Biochemist: Which surface does the binder cover on this plasmid stabilization protein from Candidatus Yanofskybacteria?

Target: MNWSVIITEKAKKSLRRIPRSDYNIISNIIDKLKLNPFLSSVQKLKADTDTWRLRTGNYRIFLKLFPNEKVVFVLNVKRRTATTY

Starting nanobody: QVQLQESGGGLVQTGGSLRLSCKASGRLSSDYLVAWSRQAPGKQREFVASIMLKNGRTYYSGSVKGRFTVSRDNAKETVYLQMNDLKPEDSAVYYCAAFKIFTGLRLDDDSEYWGRGTQVTVSS

Here is the predicted structure of the unmutated complex.
Amino acid sequence: MNWSVIITEKAKKSLRRIPRSDYNIISNIIDKLKLNPFLSSVQKLKADTDTWRLRTGNYRIFLKLFPNEKVVFVLNVKRRTATTY
Amino acid sequence: QVQLQESGGGLVQTGGSLRLSCKASGRLSSDYLVAWSRQAPGKQREFVASIMLKNGRTYYSGSVKGRFTVSRDNAKETVYLQMNDLKPEDSAVYYCAAFKIFTGLRLDDDSEYWGRGTQVTVSS
């Protein structure tokens, strides 16, 4: 059964600001979360029980997962800079 | 354009019950998740319960599981939160929100809707 993916307004704002080629790559990765977010390079944030991070190229994708319901929220997308972890 | 409105909040004694309603002013397609959250004074907003409109699947936070039930009435465009065995710790402003499920590569400008909240107060 596929996972349902929800993109928050905050994440949408970030995605609208990136170059179109990067958006296409990020969008395909987000679409793959429908299959199984645990097969990606997803890392749970240690101080937070519900928030996960997916790294891809110059971007970090922040997720909240509800495994019992097979729902994943894309909370934010940040471009890697000196201040982005 | 969809607007959400919560109702059914109020004052109730410990052990009592309330039913909250979240009514959509427009039609929500089956591609939405409707979720309840709450915020008590001085605390961060926390997830309470949700329902997937496509298939009716529900999810509950551990603090409310077994006491709260989320349900949907398609005829009235309404999602309910039945709250039983209420405790003072359940006192909060309760919010509903609707989140559109991502179905492709397009980004819609407005796919997340929030209500204004309804106060629930549980007295000793």
């Amino acid at each position: 059964m596929n996972w349902s993916v929800i993109i928050t307004e905050k994440a949408k704002k970030s995605l609208r600001r990136i170059p179109r080629s990067d958006y296409n790559i990020i969008s395909n990765i987000i679409d793959k979360l429908k299959l199984n977010p645990f097969l990606s390079s997803v890392q749970k944030l240690k101080a937070d029980t519900d928030t996960w991070r997916l790294r891809t190229g110059n971007y970090r994708i922040f997720l909240k997962l509800f495994p019992n319901e097979k729902v994943v929220f894309v909370l934010n997308v940040k471009r890697r800079t000196a201040t982005t972890y | 354009q969809v607007q959400l409105q919560e109702s059914g909040g109020g004052l109730v004694q410990t052990g009592g019950s309330l039913r909250l309603s979240c009514k959509a002013s427009g039609r929500l397609s089956s591609d939405y998740l409707v979720a309840w959250s709450r915020q008590a004074p001085g605390k961060q907003r926390e997830f309470v319960a949700s329902i997937m409109l496509k298939n009716g699947r529900t999810y509950y936070s551990g603090s409310v599981k077994g006491r709260f039930t989320v349900s949907r009435d398609n005829a009235k465009e309404t999602v309910y939160l039945q709250m039983n065995d209420l405790k003072p710790e359940d006192s909060a402003v309760y919010y509903c929100a609707a989140f559109k499920i991502f179905t492709g590569l397009r980004l819609d400008d407005d796919s997340e809707y929030w209500g204004r909240g309804t106060q629930v107060t549980v007295s000793s």

Structural biologist: A stretch of strands with neighbouring helices and loops. Every structure and binding verdict here comes from computation rather than experiment. Numbering is sequential along each chain, and mutations are always in the binder.

Biochemist: The first trial is Phe99Ile/Asp108Asn in CDR3, where the starting baseline has no reliable pose to show contacts. It would impair recognition. True?

Structural biologist: True, as predicted. The variant also lacks a pose, so contacts cannot explain why.

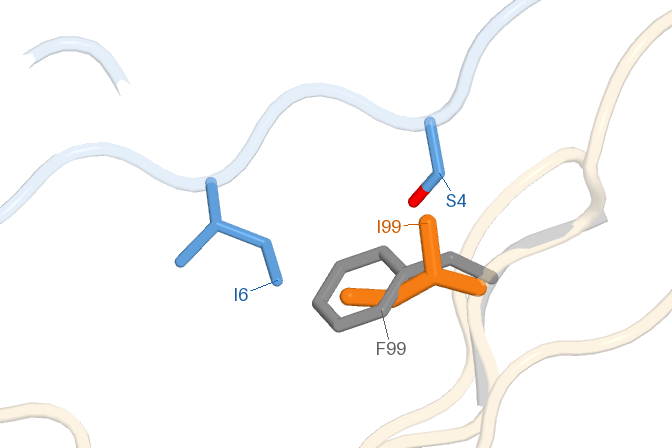
Phe99Ile near target Ser4 and Ile6, with the old side chain gray, the new orange and target residues blue. Only one of the repeated predictions is pictured each time, with dashes for its possible hydrogen bonds; a bond that most other predictions lack is treated as absent in the text.

Biochemist: What happens to binding with Phe99Val/Ile101Glu, also in CDR3?

Structural biologist: It likely goes down, again without a dependable pose to interpret.

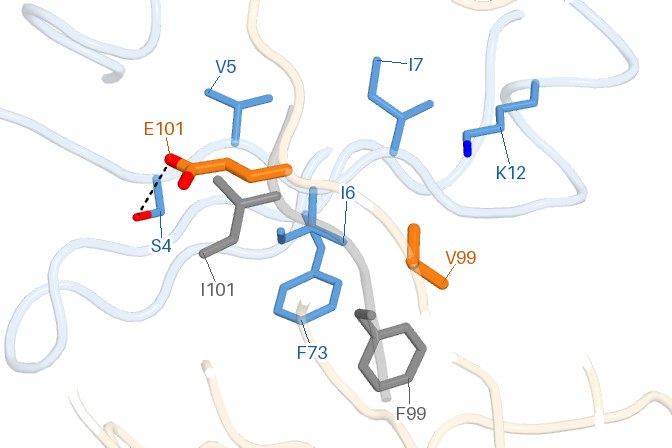
Phe99Val/Ile101Glu near target Ile6 and Phe73.

Biochemist: Describe Phe102Val/Asp110Glu, in the same loop.

Structural biologist: Improvement, computationally, making it the baseline. A pose emerges: Val102 lies against target Val5, Ile6 and Ile7, hydrogen-bonding backbone to backbone with Val5, while Glu110 grazes Glu9 and Lys12. Valine's preference for strands may help, though neither mutation is isolated.

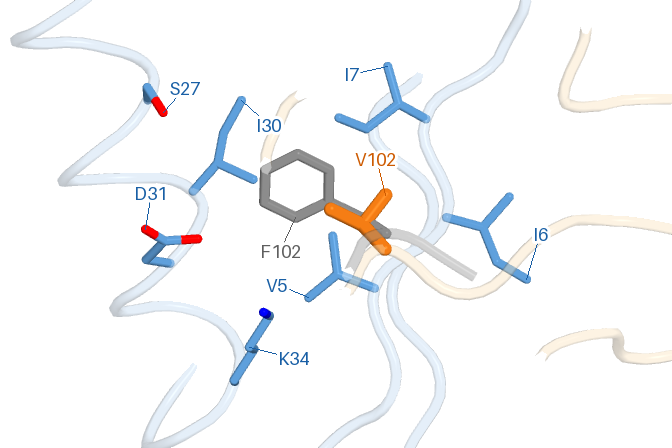
Phe102Val beside target Val5, Ile6 and Ile7.

Biochemist: Does Met52Phe/Asp108Asn strengthen the hold? Met52, in CDR2, skims target Ser4, Glu69 and Val71; Asp108 has no stable partner.

Structural biologist: Yes, greatly in the prediction, and both mutations carry forward. Phe52 rests on target Phe66, Glu69 and Val71, while Asn108 just brushes Arg16. Binder Leu33 gains target Phe73, and binder Asn55 bonds to target Glu69. The ring plausibly fills a hydrophobic patch, though the credit is shared.

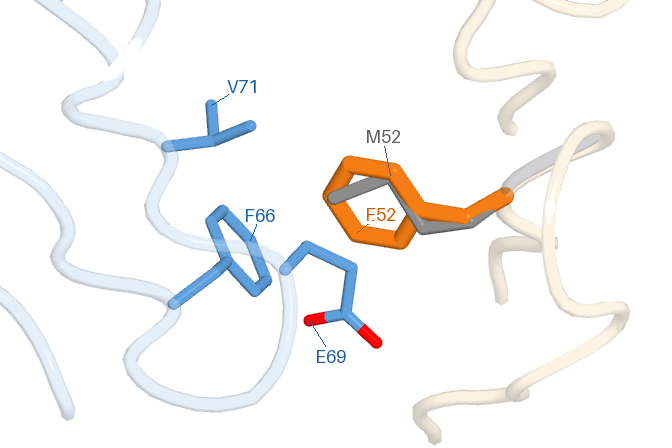
Met52Phe beside target Phe66, Glu69 and Val71.

Biochemist: Is Ile101Leu/Val102Asn worth pursuing? Ile101 contacts target Ile6 and Val71, and Val102 pairs with Val5.

Structural biologist: No, predicted binding is far worse. Leu101 keeps both partners, but Asn102 loses the backbone bond, probably loosening the strand pairing.

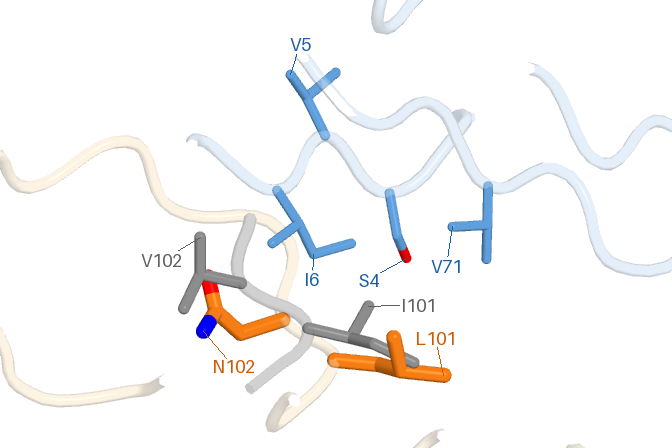
Ile101Leu/Val102Asn near target Val5, Ile6 and Val71.

Biochemist: In CDR3, Leu105 touches target Ile7, Leu15, Tyr23 and Ser27, and Asn108 brushes Arg16. Leu105Thr/Asn108Arg would impair recognition. True?

Structural biologist: True in the model. Thr105 bonds to target Ser27 and meets Ile30, while Arg108 finds no lasting partner. A polar bond apparently cannot replace leucine's hydrophobic coverage.

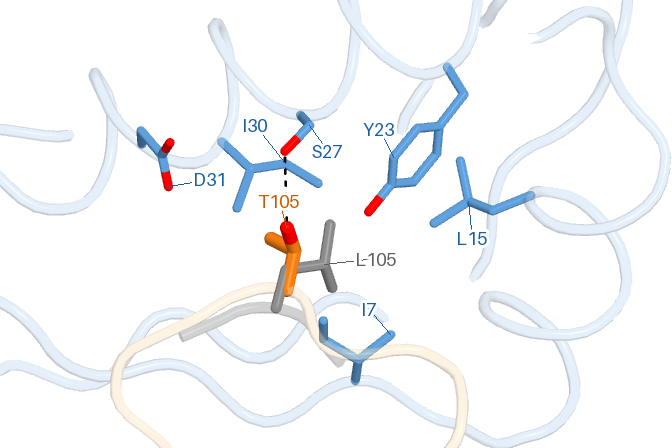
Leu105Thr among target Ile7, Tyr23, Ser27 and Ile30.

Biochemist: What happens with Tyr59Trp/Leu107Phe? Tyr59, in CDR2, contacts target Phe66 and bonds to Glu69. Leu107, in CDR3, touches Lys12, Leu15, Arg16 and Tyr23, with a backbone bond to Arg16.

Structural biologist: Binding likely drops sharply, and no trustworthy pose remains. Either larger ring might crowd its site.

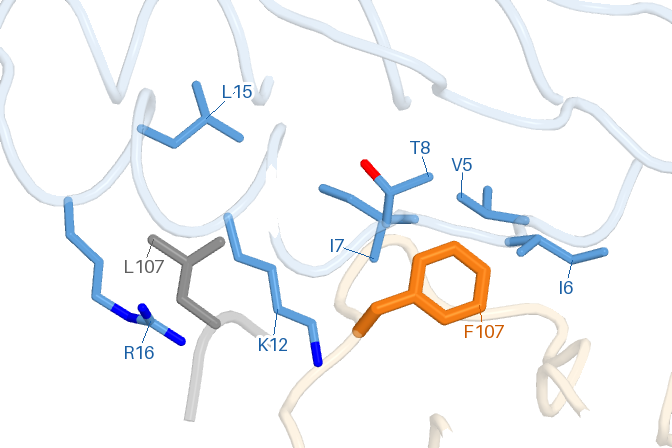
Leu107Phe overlaid on the earlier pose, near target Lys12, Leu15 and Arg16.

Biochemist: A verdict on Arg57Glu/Leu107Val? Besides that leucine, it replaces a CDR2 arginine that touches target Asn68 and salt-bridges Glu69.

Structural biologist: Decline, predicted to be steep, with the pose lost. Glu57 could repel target Glu69, and valine may underfill the leucine's site.

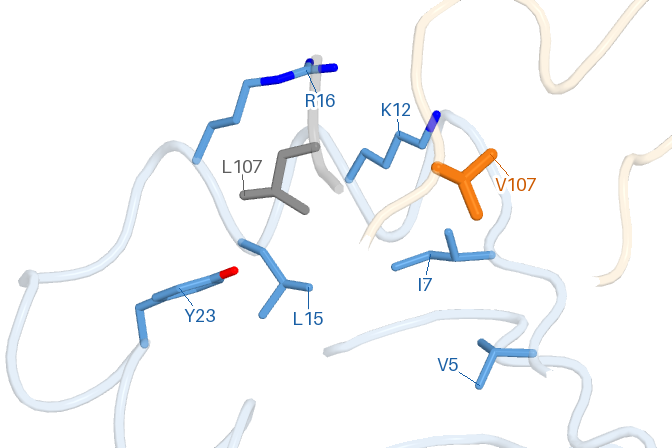
Leu107Val overlaid on the earlier pose, near target Leu15, Arg16 and Tyr23.

Biochemist: Does Val102Glu/Arg106Asn tighten binding? Val102 pairs with target Val5, and Arg106 skims Lys12.

Structural biologist: No, modelled binding gets much weaker. Glu102 keeps the backbone bond and salt-bridges target Lys12, which also bonds to Asn106's backbone. But binder Phe52 loses target Phe66 and Glu69, suggesting that the new bonds come at CDR2's expense.

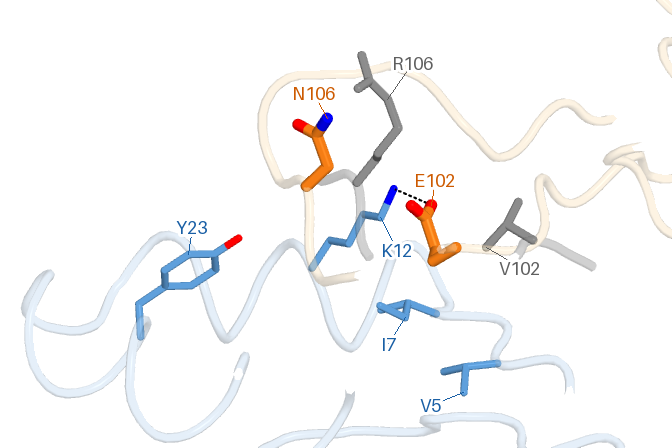
Val102Glu/Arg106Asn near target Val5, Ile7 and Lys12.

Biochemist: Is Thr103Asp/Leu107Phe worth pursuing? Thr103 has a backbone bond to target Lys34, and Leu107 sits against Lys12, Leu15, Arg16 and Tyr23.

Structural biologist: No, it is expected to bind worse. Asp103 only grazes target Lys34, and Phe107 trades Arg16 and Tyr23 for Ile7. Both lose their hydrogen bonds, a plausible cost. The pose survives, so Phe107 alone cannot explain its earlier disappearance.

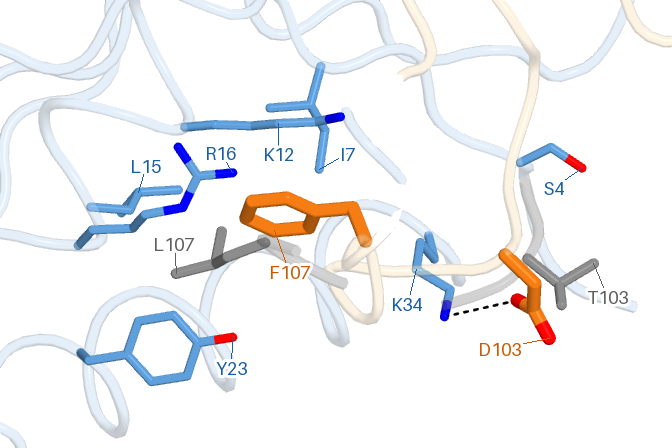
Thr103Asp/Leu107Phe near target Ile7, Lys12, Leu15 and Lys34.

Biochemist: Val102 pairs with target Val5, and Glu112, in CDR3, bonds to target Glu9's backbone. Val102Pro/Glu112Ser would impair recognition. True?

Structural biologist: True, severely by prediction, leaving no reliable pose. Proline lacks an amide hydrogen for strand pairing, and serine may be too short to reach target Glu9.

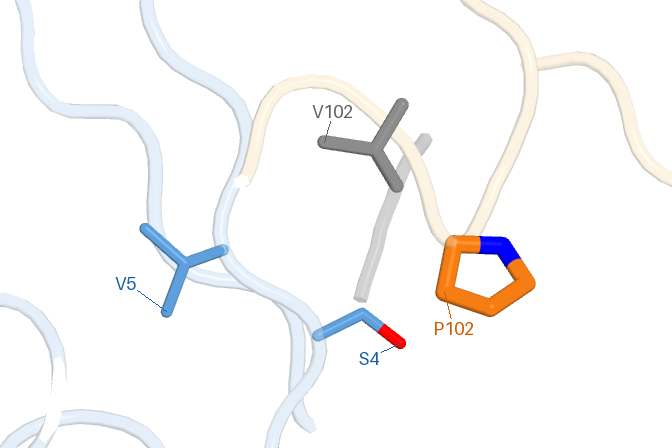
Val102Pro beside target Ser4 and Val5.

Biochemist: What happens with Phe99Tyr/Gly104Ser? Phe99 lies on target Ile6 and Phe73, and Gly104 skims Lys34.

Structural biologist: Binding likely goes up, and this becomes the baseline. Both positions keep the same partners, so contacts don't explain the gain.

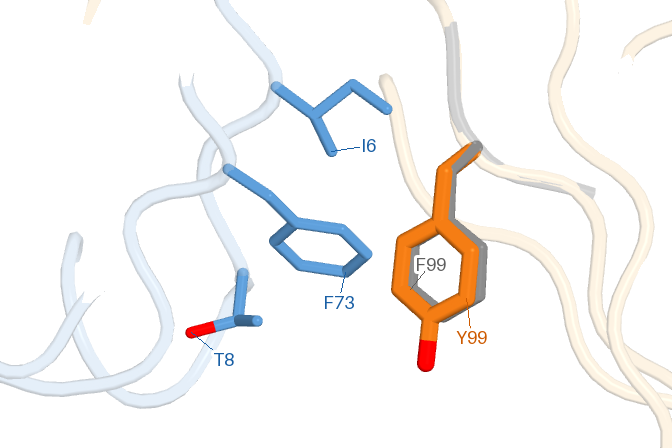
Phe99Tyr beside target Ile6, Thr8 and Phe73.

Biochemist: A verdict on Tyr59Val/Leu107Gly? Tyr59 holds target Phe66 and Glu69, and Leu107 the site around Leu15.

Structural biologist: Decline, a large computed one, with no settled pose. Shrinking both side chains probably strips packing from two separate patches.

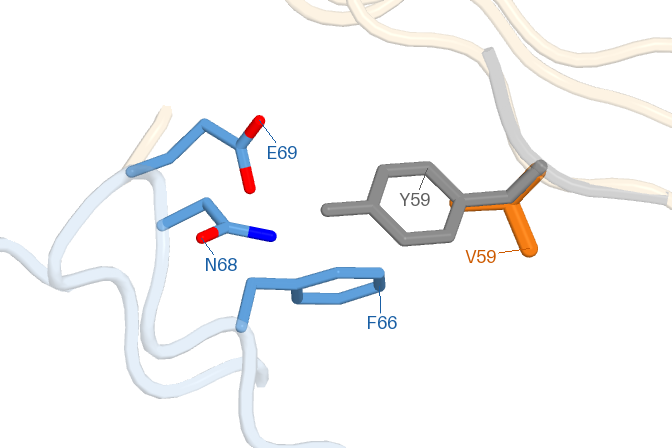
Tyr59Val overlaid on the earlier pose, near target Phe66 and Glu69.

Biochemist: Does Phe52Lys/Ser104Ala strengthen the grip? Phe52 covers target Phe66, Glu69 and Val71, and Ser104 grazes Lys34.

Structural biologist: No, it is predicted to weaken greatly. Lys52 bonds to target Ser4 and Glu69's backbone, while Ala104 has no steady partner. Binder Asn55 also releases target Glu69. The new bonds seem poor compensation for the ring's packing.

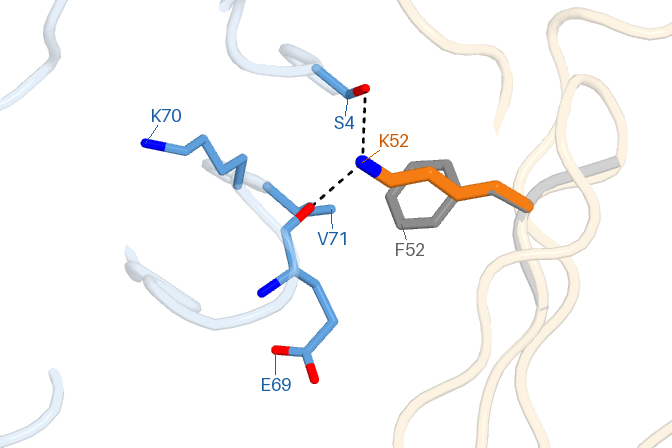
Phe52Lys near target Ser4, Glu69 and Val71.

Biochemist: Is Tyr59Lys/Asn108Ile worth pursuing? Tyr59 engages target Phe66 and Glu69, and Asn108 brushes Arg16.

Structural biologist: No, expected binding is far worse, and the pose is lost. Lysine could complement target Glu69 but offers Phe66 no ring, which may matter more.

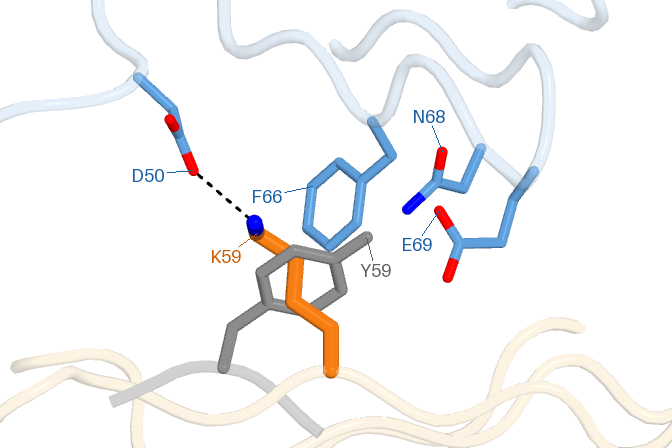
Tyr59Lys near target Phe66, Asn68 and Glu69.

Biochemist: Arg57 salt-bridges target Glu69, and Tyr59 bonds to it beside Phe66. Arg57Ser/Tyr59His would impair recognition. True?

Structural biologist: Not true; predicted recognition stays about steady, and the baseline stands. Both new residues hydrogen-bond to target Glu69, and His59 keeps Phe66, although binder Asn55 lets go. The salt bridge appears dispensable here, and histidine seems to mimic tyrosine.

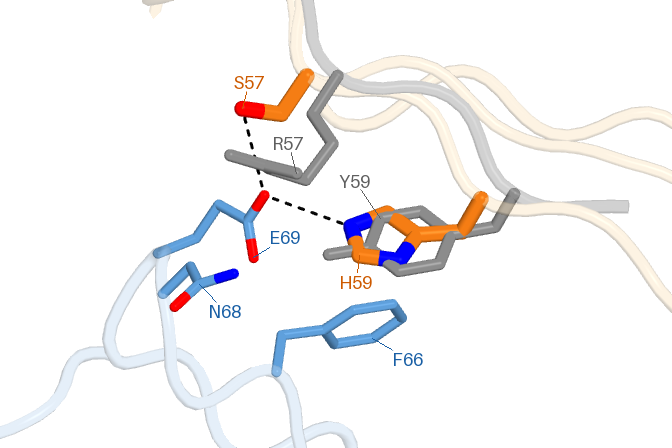
Arg57Ser/Tyr59His near target Phe66, Asn68 and Glu69.

Biochemist: What happens with Tyr99Trp/Ile101Leu? Both touch target Ile6, with Tyr99 also on Phe73 and Ile101 on Val71.

Structural biologist: Binding likely falls a long way. Those contacts persist and Leu101 adds target Ser4, though binder Leu105 loses target Tyr23. That hardly explains so large a drop; side-chain shape may matter.

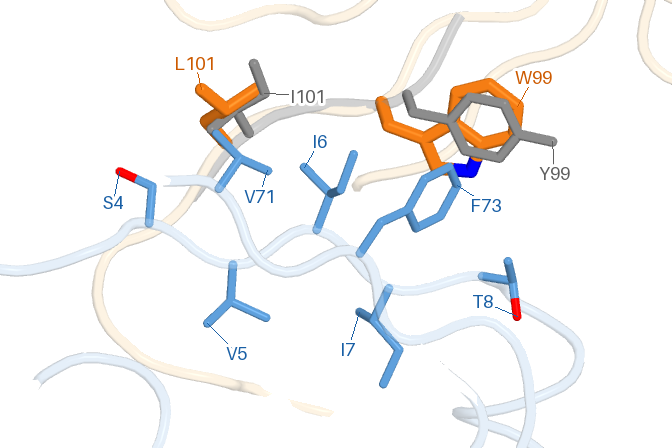
Tyr99Trp/Ile101Leu near target Ile6, Val71 and Phe73.

Biochemist: A verdict on Asn55Gly/Leu107Ser? Asn55, in CDR2, bonds to target Glu69, and Leu107 occupies the site around Leu15.

Structural biologist: Decline, according to the prediction. Gly55 has no stable contact, Ser107 merely skims target Lys12, and binder Leu105 swaps target Tyr23 for Ile30. Losing both a bond and hydrophobic bulk is the probable cause.

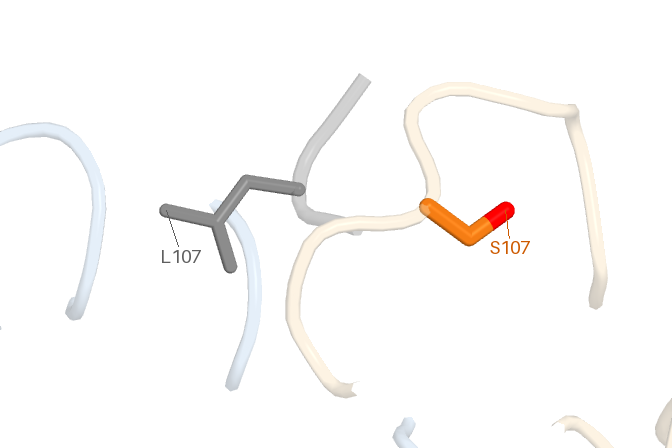
Leu107Ser, with no target residue close enough to draw.

Biochemist: Which design comes out best?

Structural biologist: The one combining Met52Phe, Phe99Tyr, Phe102Val, Gly104Ser, Asp108Asn and Asp110Glu. It has a confidently modelled interface and is predicted to bind far better than the start.

Final nanobody: QVQLQESGGGLVQTGGSLRLSCKASGRLSSDYLVAWSRQAPGKQREFVASIFLKNGRTYYSGSVKGRFTVSRDNAKETVYLQMNDLKPEDSAVYYCAAYKIVTSLRLNDESEYWGRGTQVTVSS

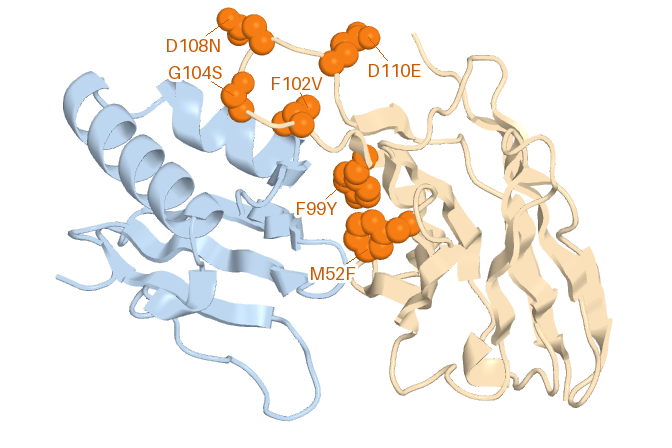
The final complex, target pale blue and binder pale orange, with mutated side chains as orange spheres.

Biochemist: So what does this target want?

Structural biologist: The predictions favor hydrophobic packing edged with hydrogen bonds, though paired mutations blur individual credit. On the target's strands, Val5 suits backbone pairing with binder Val102, while Ile6, Val71 and Phe73 take binder Leu33, Tyr99 and Ile101. Around target Phe66 and Glu69, they favor phenylalanine at binder position 52, a hydrogen-bonding ring such as tyrosine or histidine at 59, and donors at 55 and 57. The target's helical patch around Leu15 and Tyr23 suits leucines at binder positions 105 and 107, with binder Thr103 and Glu112 bonding nearby to target Lys34 and Glu9.

They disfavor proline or polar residues at binder position 102, resizing the leucines, tryptophan at 59 or 99, an acid facing target Glu69, and trading hydrophobic packing for extra polar bonds.